The target is an HD domain-containing protein from Candidatus Saccharibacteria; the sequence shown may be a single domain of it. Its site is a mostly helical surface where hydrophobic side chains lie among charged ones, with loops at the margins.

Target sequence: METREKALMFFLEARNWPGFSVSWEKHSRNVAKIAEAVAMAVNKYQEEYLKLPSEINVDEAYAAGLLHDIGRTLEENPGLRHPIIGYEFLKSVGLEIPAQISMTHTYYDYHKIDRTEFWEEIDEASTKFTQDYMQTAELTDIDLLIQLADNMGHNSGIMTVSDRFCEILSRHRIRSATDHVRALYNLKQYFDKKAGINIYELFRDEIIRTTMIEPNGIMRERQQITDETEEKL

Starting binder, a 119-residue nanobody: EVQLVESGGGLVQAGGSLRLSCAASGFVFEINTFGWYRQAPGKQRVVVASISSGGSTDYANSVKGRFTISRDNAKNTVYLQMNSLKPEDTAVYYCARSFGLKGGVLLSWGQGTQVTVSS

All structures and binding changes here are computational predictions, not laboratory measurements. Residues are numbered sequentially along each chain, not by an antibody scheme. Every swap is in the nanobody, which meets the target through its CDR1 and CDR3 loops.

## Variant 1: p.Phe27Lys + p.Val28Arg

In CDR1, Phe27 only grazes target Glu88, while Val28 rests against target Ile84, Ala125 and Phe129 and makes a backbone hydrogen bond to Glu88. The pair is predicted to weaken binding relative to the start. No reliable pose emerges. A long, charged arginine probably suits valine's nonpolar surroundings poorly, though either swap could be responsible.

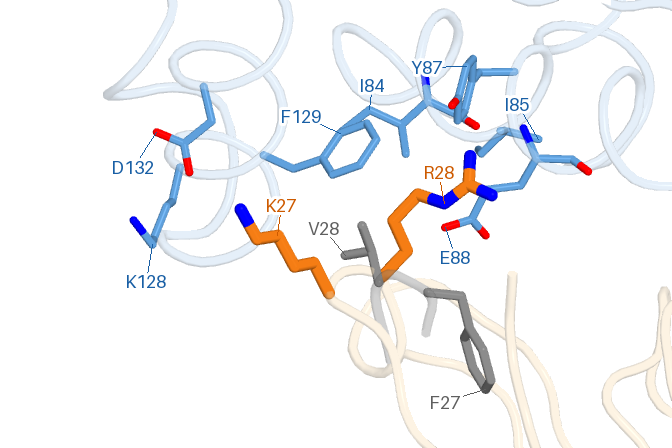
Overlay of p.Phe27Lys + p.Val28Arg on the earlier pose near target Ile84, Glu88 and Phe129, with old side chains gray, new ones orange and target residues blue. The close-ups each come from a single predicted structure, whose polar contacts are dashed; only those that persist from model to model count as bonds in the text.

## Variant 2: p.Ile31Asp

Ile31 of CDR1 lies against target Arg81, Ile84 and Ile85. Aspartate brings a large predicted loss, and the binder's placement becomes uncertain. The cost of burying a carboxylate beside the isoleucines likely outweighs any attraction to Arg81.

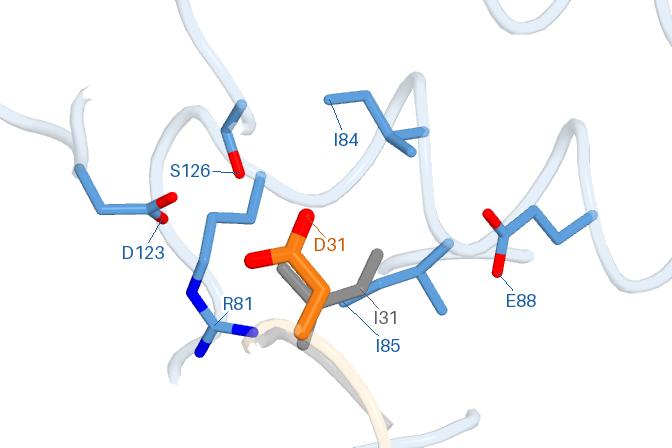
The p.Ile31Asp swap on the earlier pose, beside target Arg81, Ile84 and Ile85.

## Variant 3: p.Phe99Leu + p.Val105Tyr

In CDR3, Phe99 contacts target Leu74 and Ile85, and Val105 contacts target Trp17, Leu74 and Phe89. Predicted binding weakens sharply, with no dependable pose. Leucine may underfill this hydrophobic patch or tyrosine may crowd it; their effects cannot be separated.

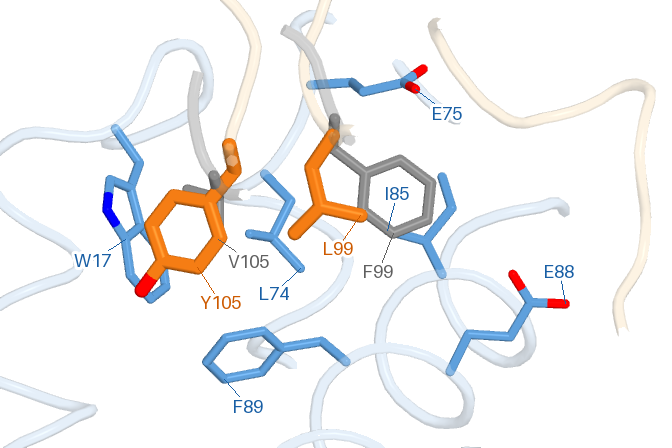
Overlay of p.Phe99Leu + p.Val105Tyr on the earlier pose, with target Trp17, Leu74, Ile85 and Phe89.

## Variant 4: p.Asn32His

Asn32 in CDR1 hydrogen-bonds to target Glu88. Histidine is predicted to strengthen binding greatly, making this the best design so far.

His32 packs against Glu88 in place of the hydrogen bond. Binder Leu107 also gains contact with target Glu88 and Ser92, while binder Ile31 leaves target Arg81. The broader imidazole ring may cover the glutamate better while remaining polar enough to sit beside its charge.

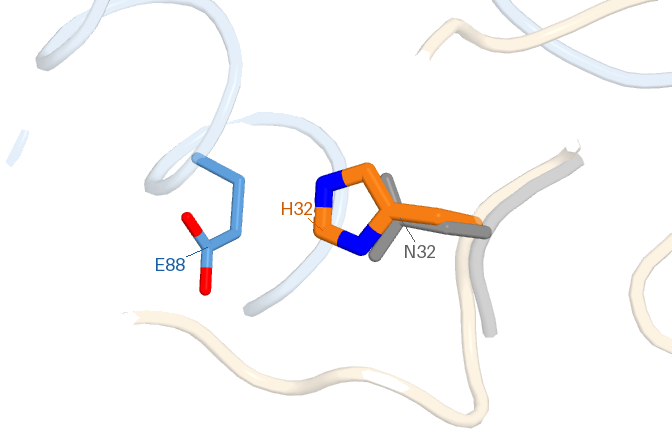
The p.Asn32His swap beside target Glu88.

## Variant 5: p.Leu107Phe

With His32 carried forward, Leu107 of CDR3 touches target Glu88, Phe89 and Ser92. The swap produces a large predicted loss. The complex cannot be modelled with confidence, but a rigid aromatic ring may be too bulky against this helix.

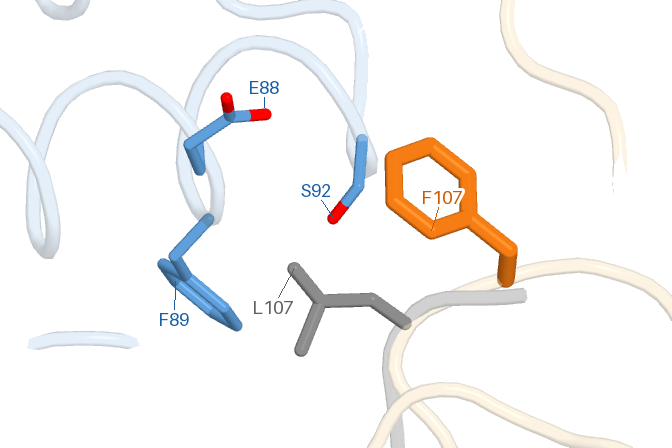
The p.Leu107Phe swap on the earlier pose, near target Glu88, Phe89 and Ser92.

## Variant 6: p.Phe27Val

Phe27 makes only glancing contact with target Glu88. Valine is predicted to weaken binding. It grazes Glu88 too, and binder Leu107 loses its contact with that residue. The local contacts explain little; the phenylalanine may help shape CDR1.

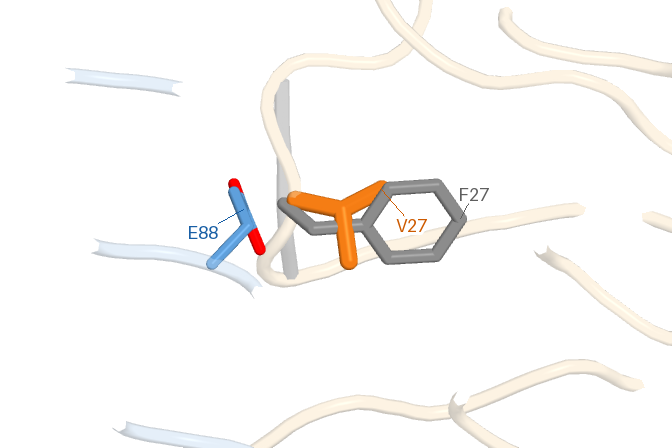
The p.Phe27Val swap with target Glu88.

## Variant 7: p.Ile31Val + p.Thr33Arg

Ile31 now sits on target Ile84 and Ile85, and its CDR1 neighbour Thr33 just brushes target Glu75. Together the swaps give a predicted gain, and both join His32 in the best design so far.

Val31 stays on the isoleucines and also meets target Arg81, whereas Arg33 finds no consistent partner. Target Phe89 gains contact with binder Phe99 and loses it with binder Leu107. A smaller hydrophobe may let the loops settle, or arginine may complement the site's acidic residues from a distance. Neither swap is tested alone.

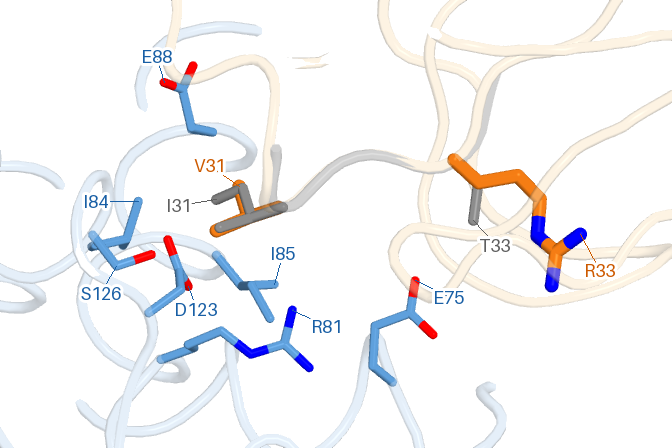
The p.Ile31Val + p.Thr33Arg swaps near target Glu75, Arg81, Ile84 and Ile85.

## Variant 8: p.Phe99Tyr + p.Gly100Met

Phe99 now nestles among target Leu74, Glu75, Ile85, Glu88 and Phe89. Next in CDR3, the Gly100 backbone hydrogen-bonds to the Leu74 backbone and to Glu75. Binding is predicted to be far weaker, and no trustworthy pose results. A buried hydroxyl, a side chain where glycine approaches the target closely, or both could be the cause.

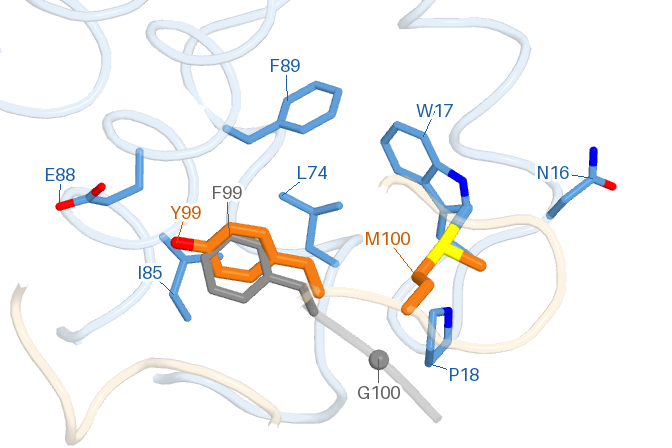
The p.Phe99Tyr + p.Gly100Met swaps with target Trp17, Leu74, Ile85 and Phe89.

## Variant 9: p.Phe99Arg

Here Phe99 alone changes, in its niche around target Leu74, Ile85 and Phe89. A large predicted loss follows, leaving the binding mode unresolved. Although target Glu75 and Glu88 are close, a charged group probably cannot replace the ring on the nonpolar surface.

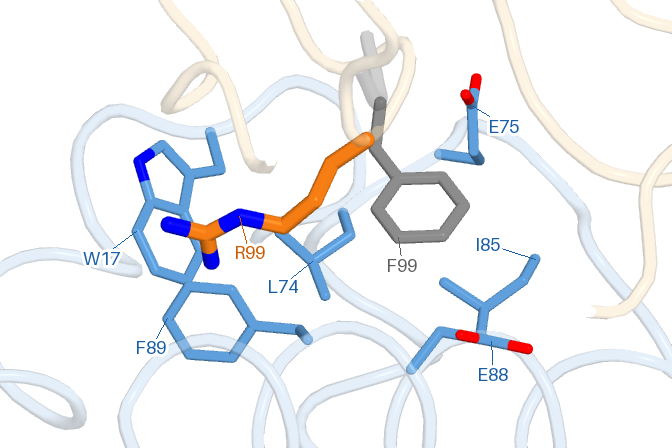
The p.Phe99Arg swap on the earlier pose, among target Leu74, Glu75, Ile85, Glu88 and Phe89.

## Variant 10: p.Glu30Asn

Glu30 in CDR1 leans on target Ala125, and in the starting model it also lay near the like-charged target Asp123. Asparagine is predicted to strengthen binding and enters the best design so far.

Asn30 hydrogen-bonds to target Asp123 and Ser126. The likely benefit is that a neutral amide can donate hydrogen bonds where a carboxylate would be repelled.

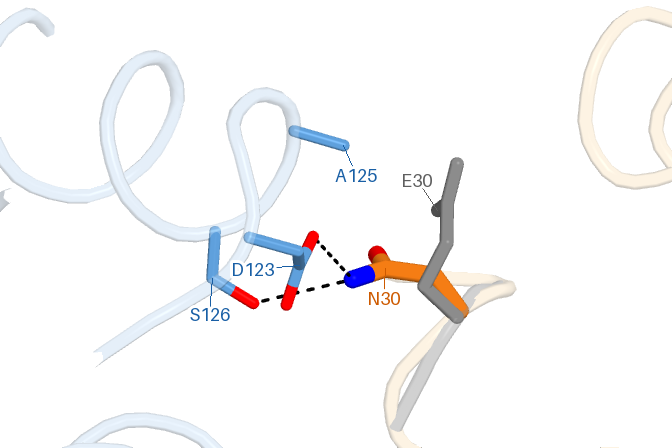
The p.Glu30Asn swap beside target Asp123, Ala125 and Ser126.

## Variant 11: p.Val31Gln

In the design carrying Asn30, Val31 contacts target Ile84 and Ile85. Glutamine greatly weakens predicted binding.

Gln31 touches target Arg81 and Ile84 and hydrogen-bonds to Ser126, but leaves Ile85. Binder Val28 stops packing against target Glu88, and binder Phe99 and Gly100 lose target Glu75. As with aspartate, a polar group seems a poor substitute for compact hydrophobic packing, even when it finds a partner.

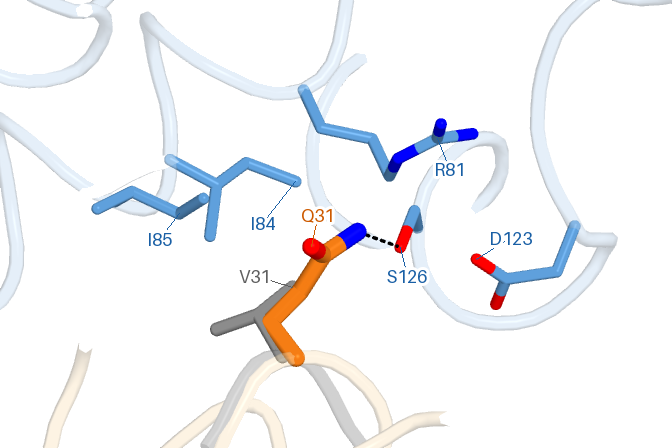
The p.Val31Gln swap with target Arg81, Ile84, Ile85 and Ser126.

## Variant 12: p.Leu107Val

At this stage Leu107 rests only on target Ser92. Shortening it gives a large predicted loss.

Val107 still reaches Ser92, and binder Ser53 gains hydrogen bonds to target Glu75 and Arg81, but binder Phe99 and Gly100 part from Glu75. Since phenylalanine also fares badly, leucine's size and shape may help position CDR3.

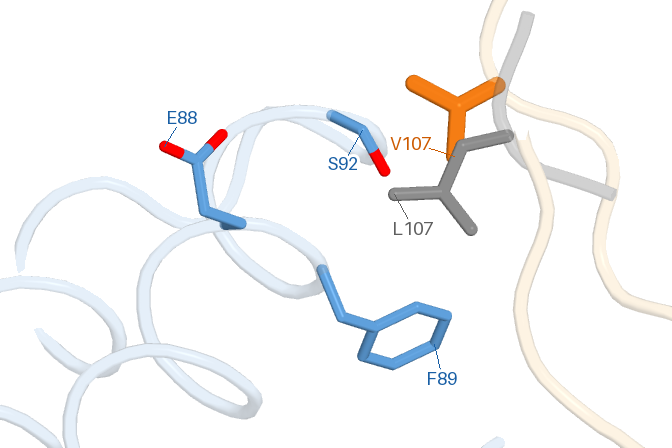
The p.Leu107Val swap near target Glu88, Phe89 and Ser92.

## Variant 13: p.Phe99Met

A flexible, nonpolar chain replaces the Phe99 ring that lies against target Leu74, Ile85, Phe89 and the adjoining glutamates. Predicted binding falls steeply, with no credible pose to inspect. Hydrophobicity alone appears insufficient: taken with the other swaps here, this suggests a need for a flat, unsubstituted ring.

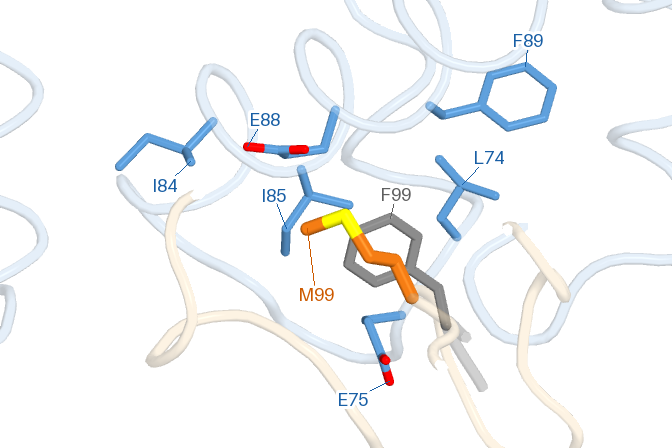
The p.Phe99Met swap on the earlier pose, among target Leu74, Ile85 and Phe89.

## Variant 14: p.Gly103Ala

Gly103 in CDR3 has no persistent contact with the target. Predicted binding is essentially unchanged, and glycine stays. Ala103 also remains clear of the target, which probably explains why its methyl group is tolerated.

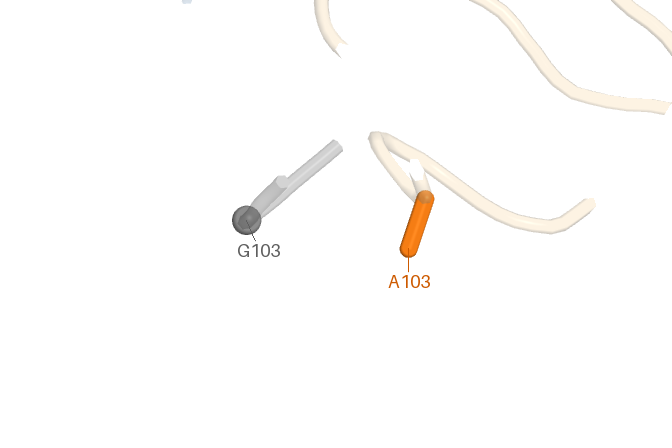
The p.Gly103Ala swap with the old binder laid onto the new pose and no target residue close enough to draw.

## Variant 15: p.Gly100Tyr

Gly100 holds target Leu74 and Glu75 through backbone hydrogen bonds. Tyrosine is predicted to weaken binding greatly. Its ring reaches target Trp17 and Pro18, but those hydrogen bonds disappear, as does binder Phe99's contact with Glu75. The added bulk likely pushes the backbones apart.

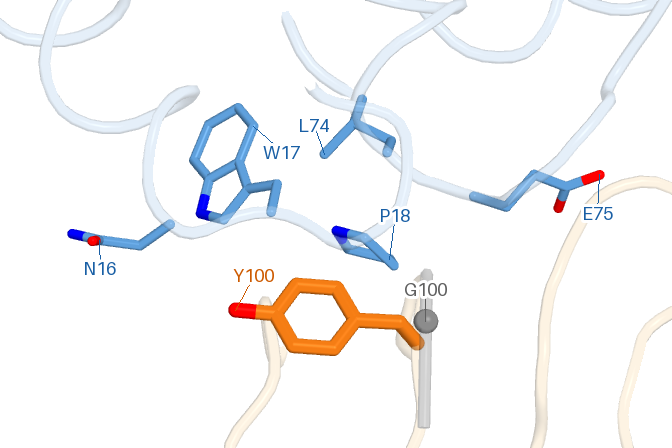
The p.Gly100Tyr swap with target Trp17, Pro18, Leu74 and Glu75.

## Variant 16: p.Gly100Phe

The same glycine, paired with target Leu74 and Glu75, now takes a ring without a hydroxyl. The predicted loss is again large. Phe100 contacts target Trp17, Pro18 and Leu74, yet the backbone bonds and binder Phe99's contact with Glu75 are gone. This points to the loss of glycine's small size or backbone freedom as the problem with both rings.

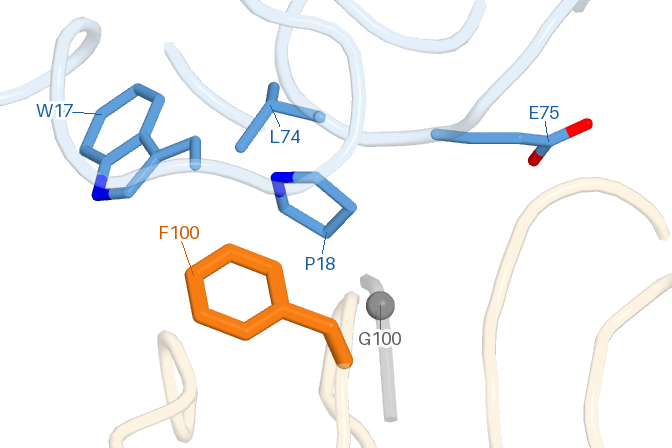
The p.Gly100Phe swap with target Trp17, Pro18, Leu74 and Glu75.

## What the target favors

The best design overall is variant 10, which carries p.Glu30Asn + p.Ile31Val + p.Asn32His + p.Thr33Arg and shows a large predicted gain over the start, with a confidently modelled interface.

Final sequence: EVQLVESGGGLVQAGGSLRLSCAASGFVFNVHRFGWYRQAPGKQRVVVASISSGGSTDYANSVKGRFTISRDNAKNTVYLQMNSLKPEDTAVYYCARSFGLKGGVLLSWGQGTQVTVSS

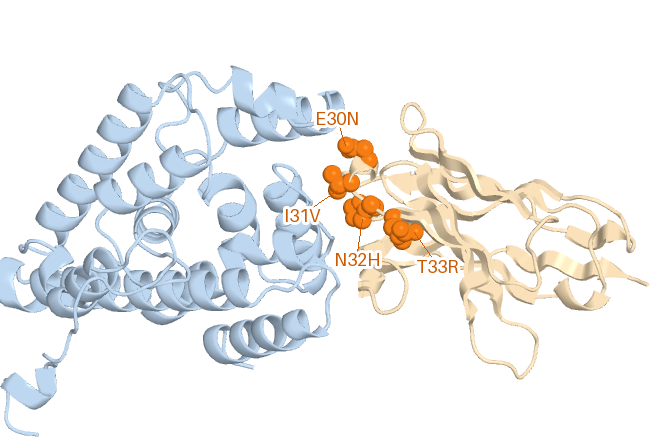
The final complex, with the target pale blue, the binder pale orange and side chains that differ from the start as orange spheres.

The predictions favor closely fitted hydrophobic side chains over target Leu74, Ile84, Ile85 and Phe89. In the binder, that means phenylalanine at 99 and a compact nonpolar residue at 31, supported by Val28 and Val105, which are varied only in paired swaps. Glycine at 100 allows backbone pairing with the target, while Leu107 and Phe27 matter more than their modest contacts suggest.

The target's acidic residues appear to want polar or positive partners. Target Glu88 takes binder His32 and a salt bridge from binder Arg97, which is never varied, and target Asp123 takes the neutral amide of binder Asn30. The contribution of binder Arg33 remains unresolved.

The predictions disfavor acidic or polar residues at binder position 31, replacing the ring at 99, adding bulk at 100 and resizing 107. New contacts elsewhere do not compensate in any variant where CDR3 loses its hold on target Glu75.